Changing a nanobody against a STAS-like domain

The target is a STAS-like domain-containing protein from Bacillota.

Target sequence: MKVVKLIFDKSQTRLAGFPYGETTYREQVKPIYDKISDENEQVKLVFPNQIEKVASSFVQGFFSELINSIGYEKIEERFIIESSNEKLTARIQENIY

Starting nanobody, numbered sequentially along the chain: QVQLQESGGGLVQAGGSLRLSCAASGSTSSILRMGWYRQAPGKEREFVAGITRRGIPFYADSVKGRFTISRDNDTVYLQMNSLKPEDTAVYYCAAKVLSRARGRNPTTYWGQGTQVTVSS

In silico complex, binder last:
């Protein structure tokens, strides 16, 4: 399992915007993900504790390249989401769809 | 908590068409996506097609261009065209449901399955 601890400005408590999601994926996740040769190795995405809200637009931008390359089914198998609390984690997962 | 009822399976000649239906009932507001899987004798269950809660369809490569998934409220349809003997399987409707409580791994609810047989 690879762990990606997402980095945002410490003053940021809310994430929004489709392009911001895309950029975050490309800069922080893609370099790690693209080097994984084992198709079954999972990636844990850790949202830092100061993040209190994540808009659907951010989530959809973040996952857009993955959706196009490996599809919704494989995203569920390969990616684990962790955040400050279970309700936020569930909402992030919900917003992928 | 979610019940799924499939219909529309049967016997069809190669090159023919069938339309499967899957009606969801119960706590349907928590469904993230619905879809179809299939299992041929002696093989593992495999993904066929799905549709997200926003209505975005997605397909396995083996059925792209031949199958179309659609949704009307809590009922999902799979239009299967240009059927091949290799499509013969039990087709299962599935609903992926996300709980917001502790233990938030999605639960998959399955229908009973409907037999599709494609004769050559």
């Amino acid at each position: 399992m690879k762990v990606v601890k997402l980095i945002f400005d410490k003053s940021q408590t809310r994430l929004a915007g489709f392009p911001y999601g895309e950029t975050t994926y490309r800069e922080q996740v893609k370099p790690i993900y693209d080097k994984i040769s084992d198709e079954n190795e999972q990636v844990k995405l850790v949202f830092p504790n100061q993040i209190e809200k994540v808009a659907s637009s951010f989530v959809q931008g973040f996952f857009s390249e993955l959706i196009n390359s490996i599809g919704y089914e494989k995203i569920e198998e390969r990616f684990i989401i962790e955040s400050s609390n279970e309700k936020l984690t569930a909402r992030i997962q919900e917003n992928i769809y | 908590q979610v019940q799924l009822q499939e219909s529309g399976g049967g016997l069809v000649q190669a090159g023919g068409s069938l339309r499967l239906s899957c009606a969801a009932s119960g706590s349907t507001s928590s469904i993230l996506r619905m879809g179809w899987y299939r299992q041929a004798p002696g093989k593992e269950r495999e993904f066929v097609a799905g549709i997200t809660r926003r209505g975005i369809p997605f397909y396995a490569d083996s059925v792209k261009g031949r199958f179309t998934i659609s949704r009307d409220n809590d009922t999902v349809y799979l239009q299967m065209n240009s059927l091949k003997p290799e499509d013969t399987a039990v087709y299962y409707c599935a609903a992926k449901v996300l709980s917001r409580a502790r233990g938030r791994n999605p639960t998959t609810y399955w229908g009973q399955g409907t037999q599709v047989t494609v004769s050559s």

Every structure and binding outcome here is a computed prediction, not a measurement.

1. What does R54L do to the starting nanobody's binding? It is predicted to weaken it. In this parent, R54 in CDR2 lies against target Y97 and hydrogen-bonds to its backbone. Leucine's side chain cannot make that bond, which may be why the mutant has no reliable modelled placement.

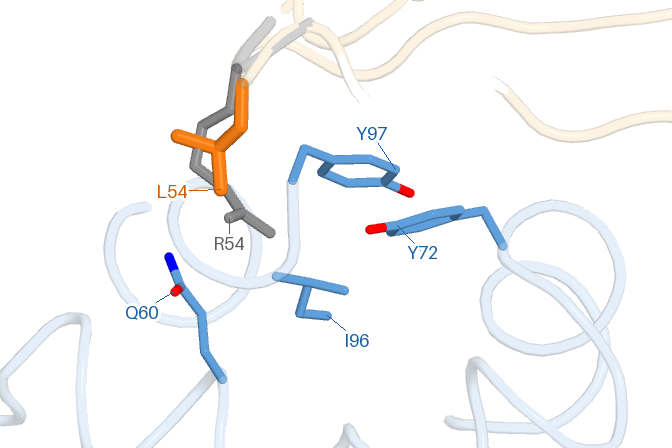
R54L overlaid on the parent's pose, with the old side chain gray, the new one orange, and target Q60, Y72, I96 and Y97 blue. The close-ups each come from a single predicted structure, whose polar contacts are dashed; the discussion ignores those that don't recur across predictions.

2. How do L32A, R54I and R104Y rate together? Harmful to predicted binding, most likely. The parent's L32 (CDR1) rests on target E94 and Y97, while its R104 (CDR3) only grazes target Q93. The mutant's placement is uncertain. Shortening L32 or losing R54's hydrogen bond could matter, but no change is isolated.

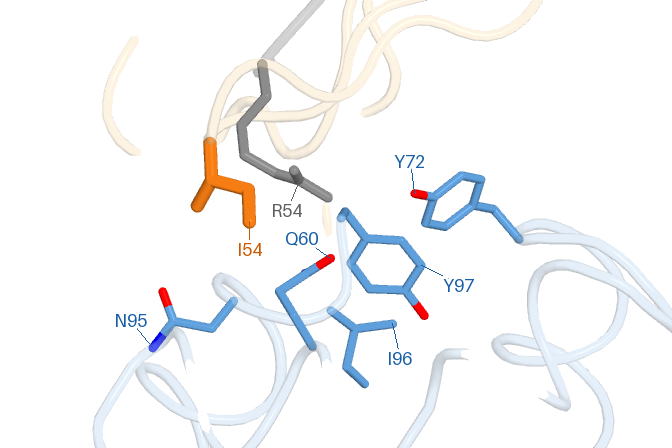
R54I near target Y72, I96 and Y97.

3. Suppose L32F, R54I and F58I are introduced: what happens to binding? It is expected to weaken. The parent's F58 (CDR2) meets target Y72, and its L32 and R54 meet target Y97. Contacts with both tyrosines are therefore altered at once, and no convincing complex emerges to apportion the blame.

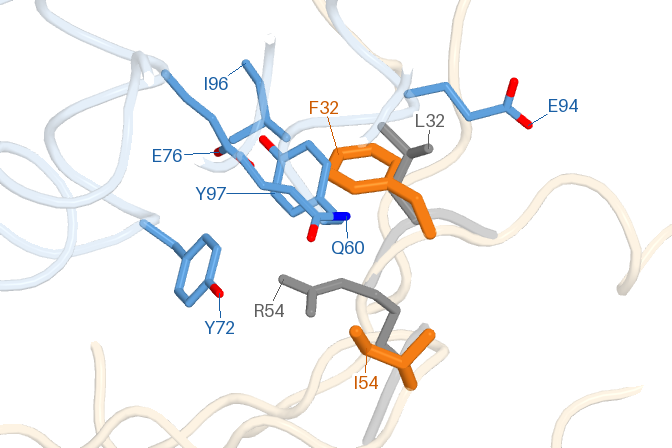
R54I and L32F overlaid on the parent's pose, near target Y72, E94 and Y97.

4. After R54Y, does the nanobody bind more or less avidly? Less avidly, the prediction suggests, with no dependable pose. A ring might seem a natural partner for target Y97, but it apparently cannot replace arginine's combination of packing and backbone hydrogen bonding.

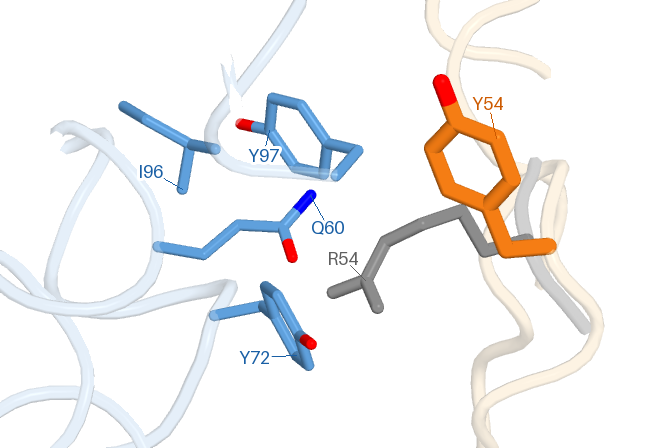
R54Y overlaid on the parent's pose, near target I96 and Y97.

5. What do F58W and R104G do to binding? Nothing notable; predicted binding holds steady, and the parent stays. W58 keeps the aromatic contact with target Y72. Backbone hydrogen bonds form between binder G104 and target Q93, and between binder R102 and target T89, while binder R100 loses its salt bridge to target E94. Gains and losses may cancel.

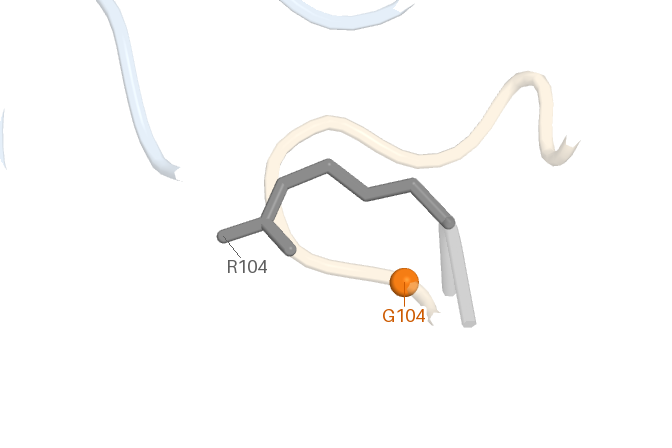
R104G, with the parent overlaid on the mutant's pose.

6. How does T52G rate as a change? Harmful, by prediction. T52 in CDR2 touches target Y72 and Y97 and hydrogen-bonds to the latter's backbone. Glycine has no side chain to fill that space, plausibly explaining why the mutant cannot be placed with confidence.

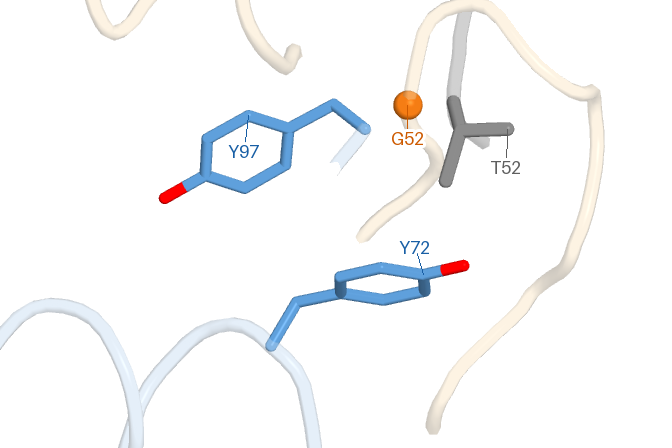
T52G beside target Y72 and Y97.

7. Suppose L32Y and S99G are introduced: what follows? Modelled binding weakens, and the pose is unresolved. Tyrosine may crowd L32's seat on target E94 and Y97. S99 only brushes target A90, but glycine there could loosen CDR3, so either change may be responsible.

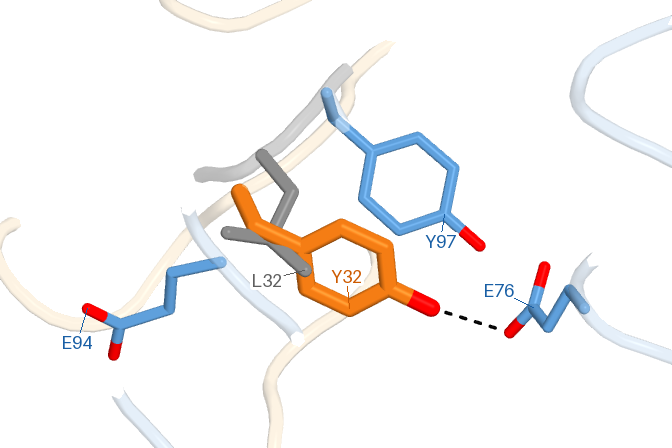
L32Y near target E76, E94 and Y97.

8. After F58I and R102S, is binding more or less avid? Less avid in the prediction, with no trustworthy complex. Isoleucine removes the ring that meets target Y72, and serine removes a positive charge that only skims target E86. The ring looks the likelier loss, though this pair cannot establish that.

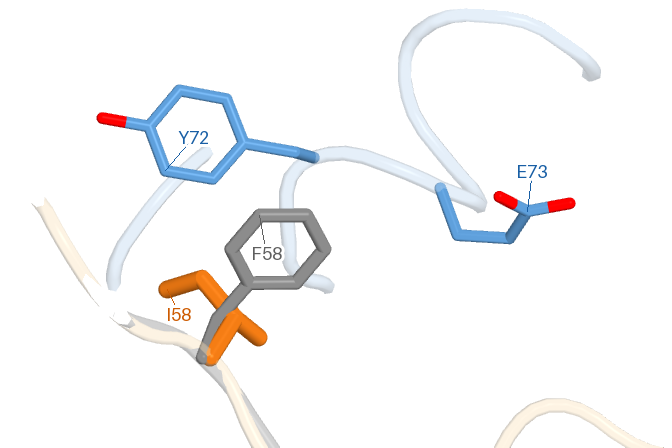
F58I overlaid on the parent's pose, beside target Y72 and E73.

9. What do R54K and R104H do to binding? They weaken it, as computed, and leave the pose in doubt. Lysine keeps R54's charge but lacks its branched guanidinium group, so charge alone may not satisfy target Y97. The change at 104, which had only a glancing contact with target Q93, could also contribute.

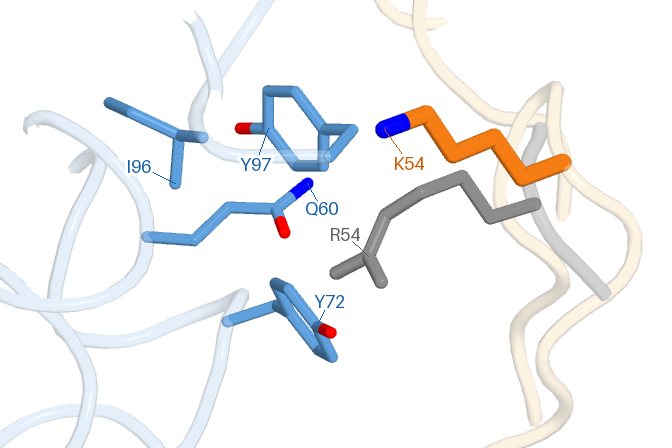
R54K near target Y72, I96 and Y97.

10. How does R54D rate? Most likely harmful to predicted binding, with no settled placement. Aspartate is short, negative and unable to donate arginine's hydrogen bond to the backbone of target Y97. It probably also suits this acidic face poorly.

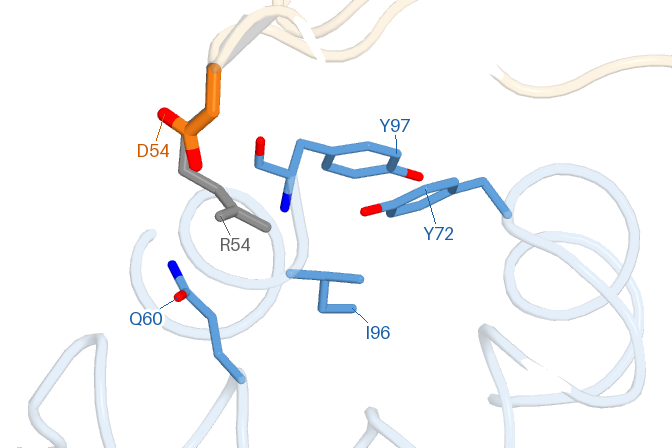
R54D overlaid on the parent's pose, near target I96 and Y97.

11. Suppose R33L, R54Y and L98I are made together: what happens? Binding is expected to weaken. The parent's R33 (CDR1) forms a salt bridge with target E76 and touches Y97, while its L98 (CDR3) covers target A90 and Q93. The new contacts are uncertain. R54Y is unfavorable alone, so little can be inferred about its companions.

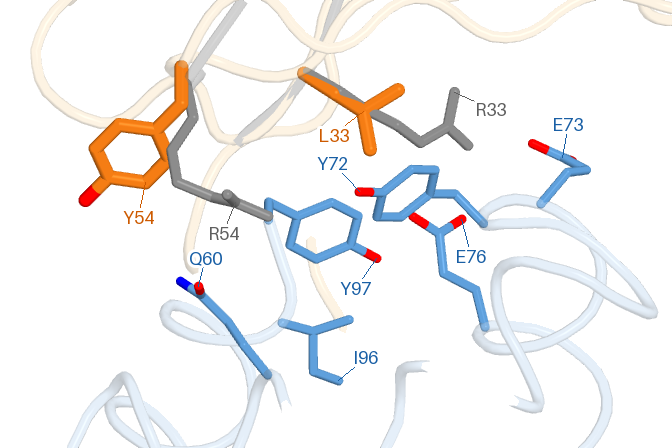
R54Y and R33L overlaid on the parent's pose, near target E73, E76 and Y97.

12. After L32Q, does the nanobody bind more or less avidly? Less avidly, the modelling suggests, and without a clear pose. Glutamine is close to leucine in size but polar, so the contact with target E94 and Y97 seems to need a nonpolar side chain.

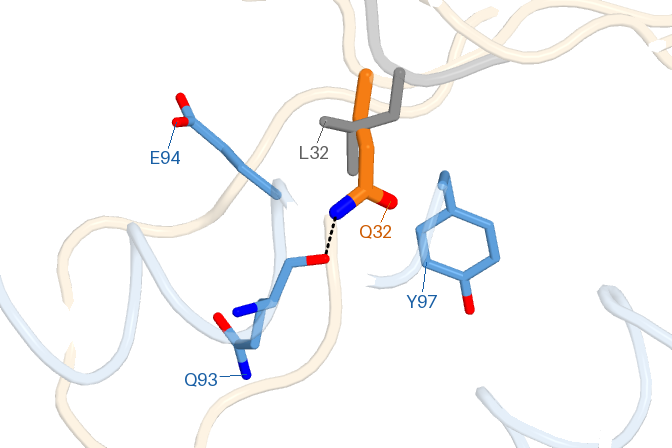
L32Q beside target Q93, E94 and Y97.

13. What do L98A and A101W do to binding? They are predicted to weaken it, so the starting design remains the parent. Alanine at 98 offers less surface to target A90 and Q93, and tryptophan adds bulk where A101 scarcely reaches target E86. Without a credible complex, lost packing and crowding cannot be told apart.

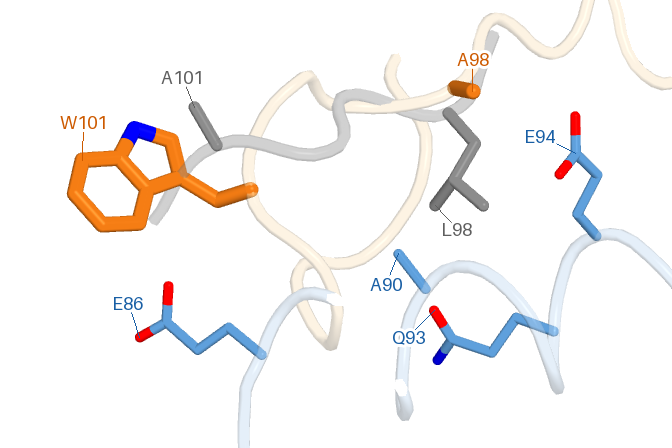
L98A and A101W overlaid on the parent's pose, near target E86, A90 and Q93.

14. How does P106L rate? Highly beneficial to predicted binding, and this mutant becomes the parent. P106 in CDR3 makes no lasting target contact, whereas leucine reaches target E76, presumably lying along the nonpolar part of its side chain. Binder R53 also gains a hydrogen bond to the backbone of target E94, while binder R100 loses its salt bridge to that residue. An idle position can thus add to an interface.

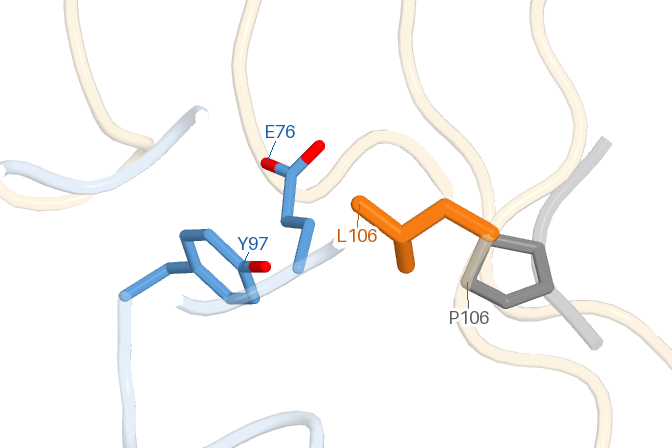
P106L beside target E76 and Y97.

15. Suppose R33S, R53Y and N105Q are introduced: what happens to binding? It is predicted to weaken sharply, leaving no reliable pose, and the parent stays. There, binder R33 pairs with target E73 and E76 and touches Y97. Binder R53 (CDR2) leans on target E94 and Y97, and binder N105 hydrogen-bonds to the target backbone at E76 and F79. With all three loops altered, no single cause stands out.

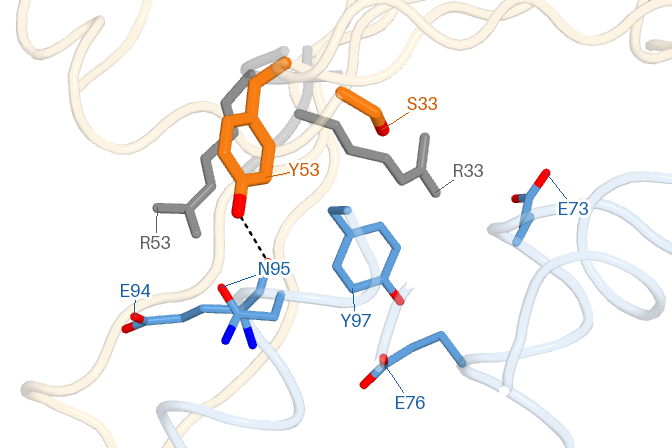
R53Y and R33S near target E73, E76, E94 and Y97.

16. After R104V and N105R, is binding more or less avid? More avid, by prediction, and both changes carry forward. Where R104 only grazed target Q93, valine nestles against target E86, T89 and A90. R105 gives up the asparagine's hydrogen bonds and finds no steady partner. Compact nonpolar packing on the helix may outweigh that loss, though neither change is tested alone.

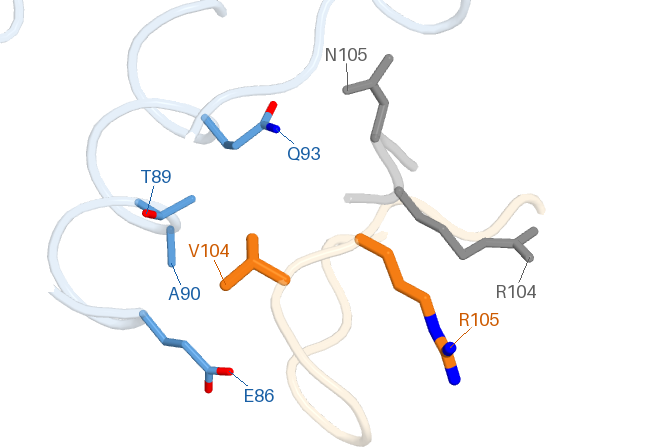
R104V and N105R near target E86, T89 and A90, with the parent overlaid on the mutant's pose.

17. What do S30R, R33I and L98P do to binding? They strengthen it in the prediction, giving a new parent with a shifted pose. Binder position 30, previously without steady contact, now brushes target A90. I33 lacks the salt bridge but lies against target E76 and Y97, and P98 keeps target A90 while releasing Q93 and E94. Elsewhere, binder L32 reaches target Q93, binder I56 meets target Y72, and binder R54 hydrogen-bonds to the backbone of target I96. Binder Y37 loses target E73, and binder V104 loses target E86. The benefit may come from this overall reseating, and no one change can claim it.

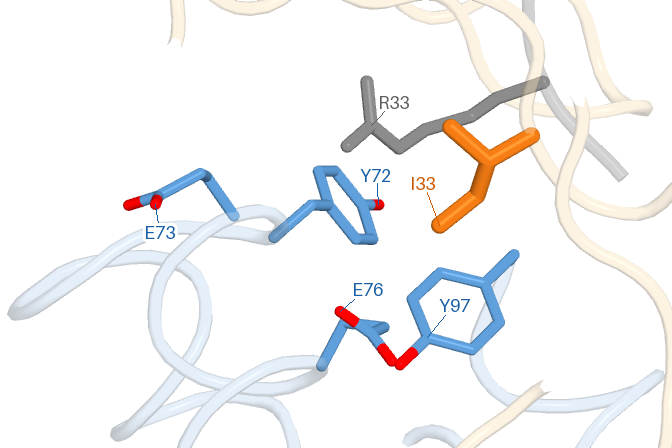
R33I near target Y72, E73, E76 and Y97.

18. How does R53E rate? Very harmful to predicted binding, so it is dropped. The parent's R53 rests on target Y97, close to E94. Glutamate shortens the side chain and reverses its charge, so lost packing and repulsion could both explain why the pose becomes uncertain.

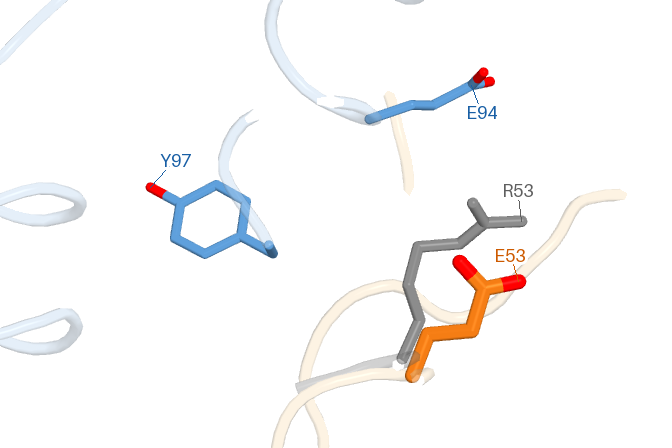
R53E overlaid on the parent's pose, beside target E94 and Y97.

19. Suppose R53S is introduced instead: what happens? Binding is expected to weaken greatly, again without a dependable pose, and the parent stays. Serine is neutral, so repulsion cannot explain both results. The shared loss is probably arginine's long reach over target Y97, its positive charge, or both.

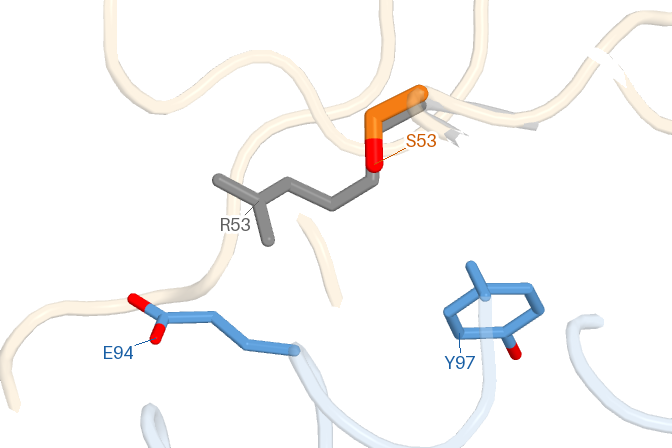
R53S overlaid on the parent's pose, beside target E94 and Y97.

The best design overall is mutant 17, carrying S30R, R33I, L98P, R104V, N105R and P106L. Its interface is modelled with confidence, and it is predicted to bind far better than the start.

Final sequence: QVQLQESGGGLVQAGGSLRLSCAASGSTSRILIMGWYRQAPGKEREFVAGITRRGIPFYADSVKGRFTISRDNDTVYLQMNSLKPEDTAVYYCAAKVPSRARGVRLTTYWGQGTQVTVSS

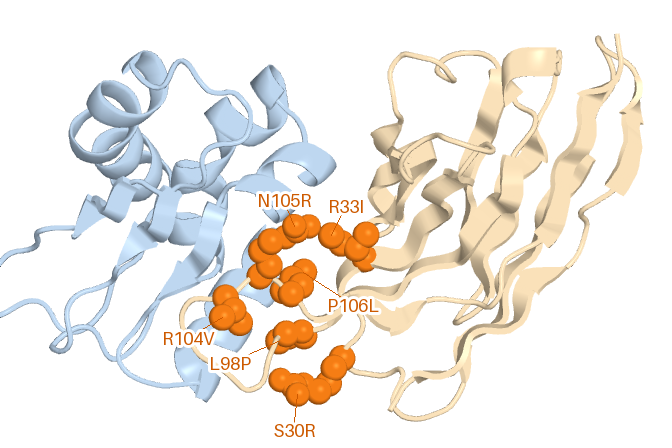
The final complex, with the target pale blue, the binder pale orange and side chains that differ from the start as orange spheres.

The predictions favor a binder that surrounds target Y97 and covers Y72. Binder L32, I33, T52, R53, R54 and L106 gather around the first tyrosine, and T52, I56 and F58 meet the second. Single changes support a nonpolar leucine at 32, a small hydrogen-bonding threonine at 52, long cationic arginines at 53 and 54, and leucine in place of proline at 106. An aromatic ring at 58 and a compact nonpolar residue at 104 also look suitable, though that evidence comes from combined changes.

Target E76 takes both packing and charge in the final model: binder I33 and L106 lie against it, while K96 and R105 supply salt bridges. Binder F47 and F58 meet target E73, and binder R102 and G103 hydrogen-bond to the target backbone at S83 and I81, respectively. The original salt bridges from binder positions 33 and 100 appear dispensable when other contacts compensate. The predictions disfavor replacing R53 or R54, stripping the side chain from 52 or making 32 polar; they favor keeping that core and adding nonpolar contact from CDR3.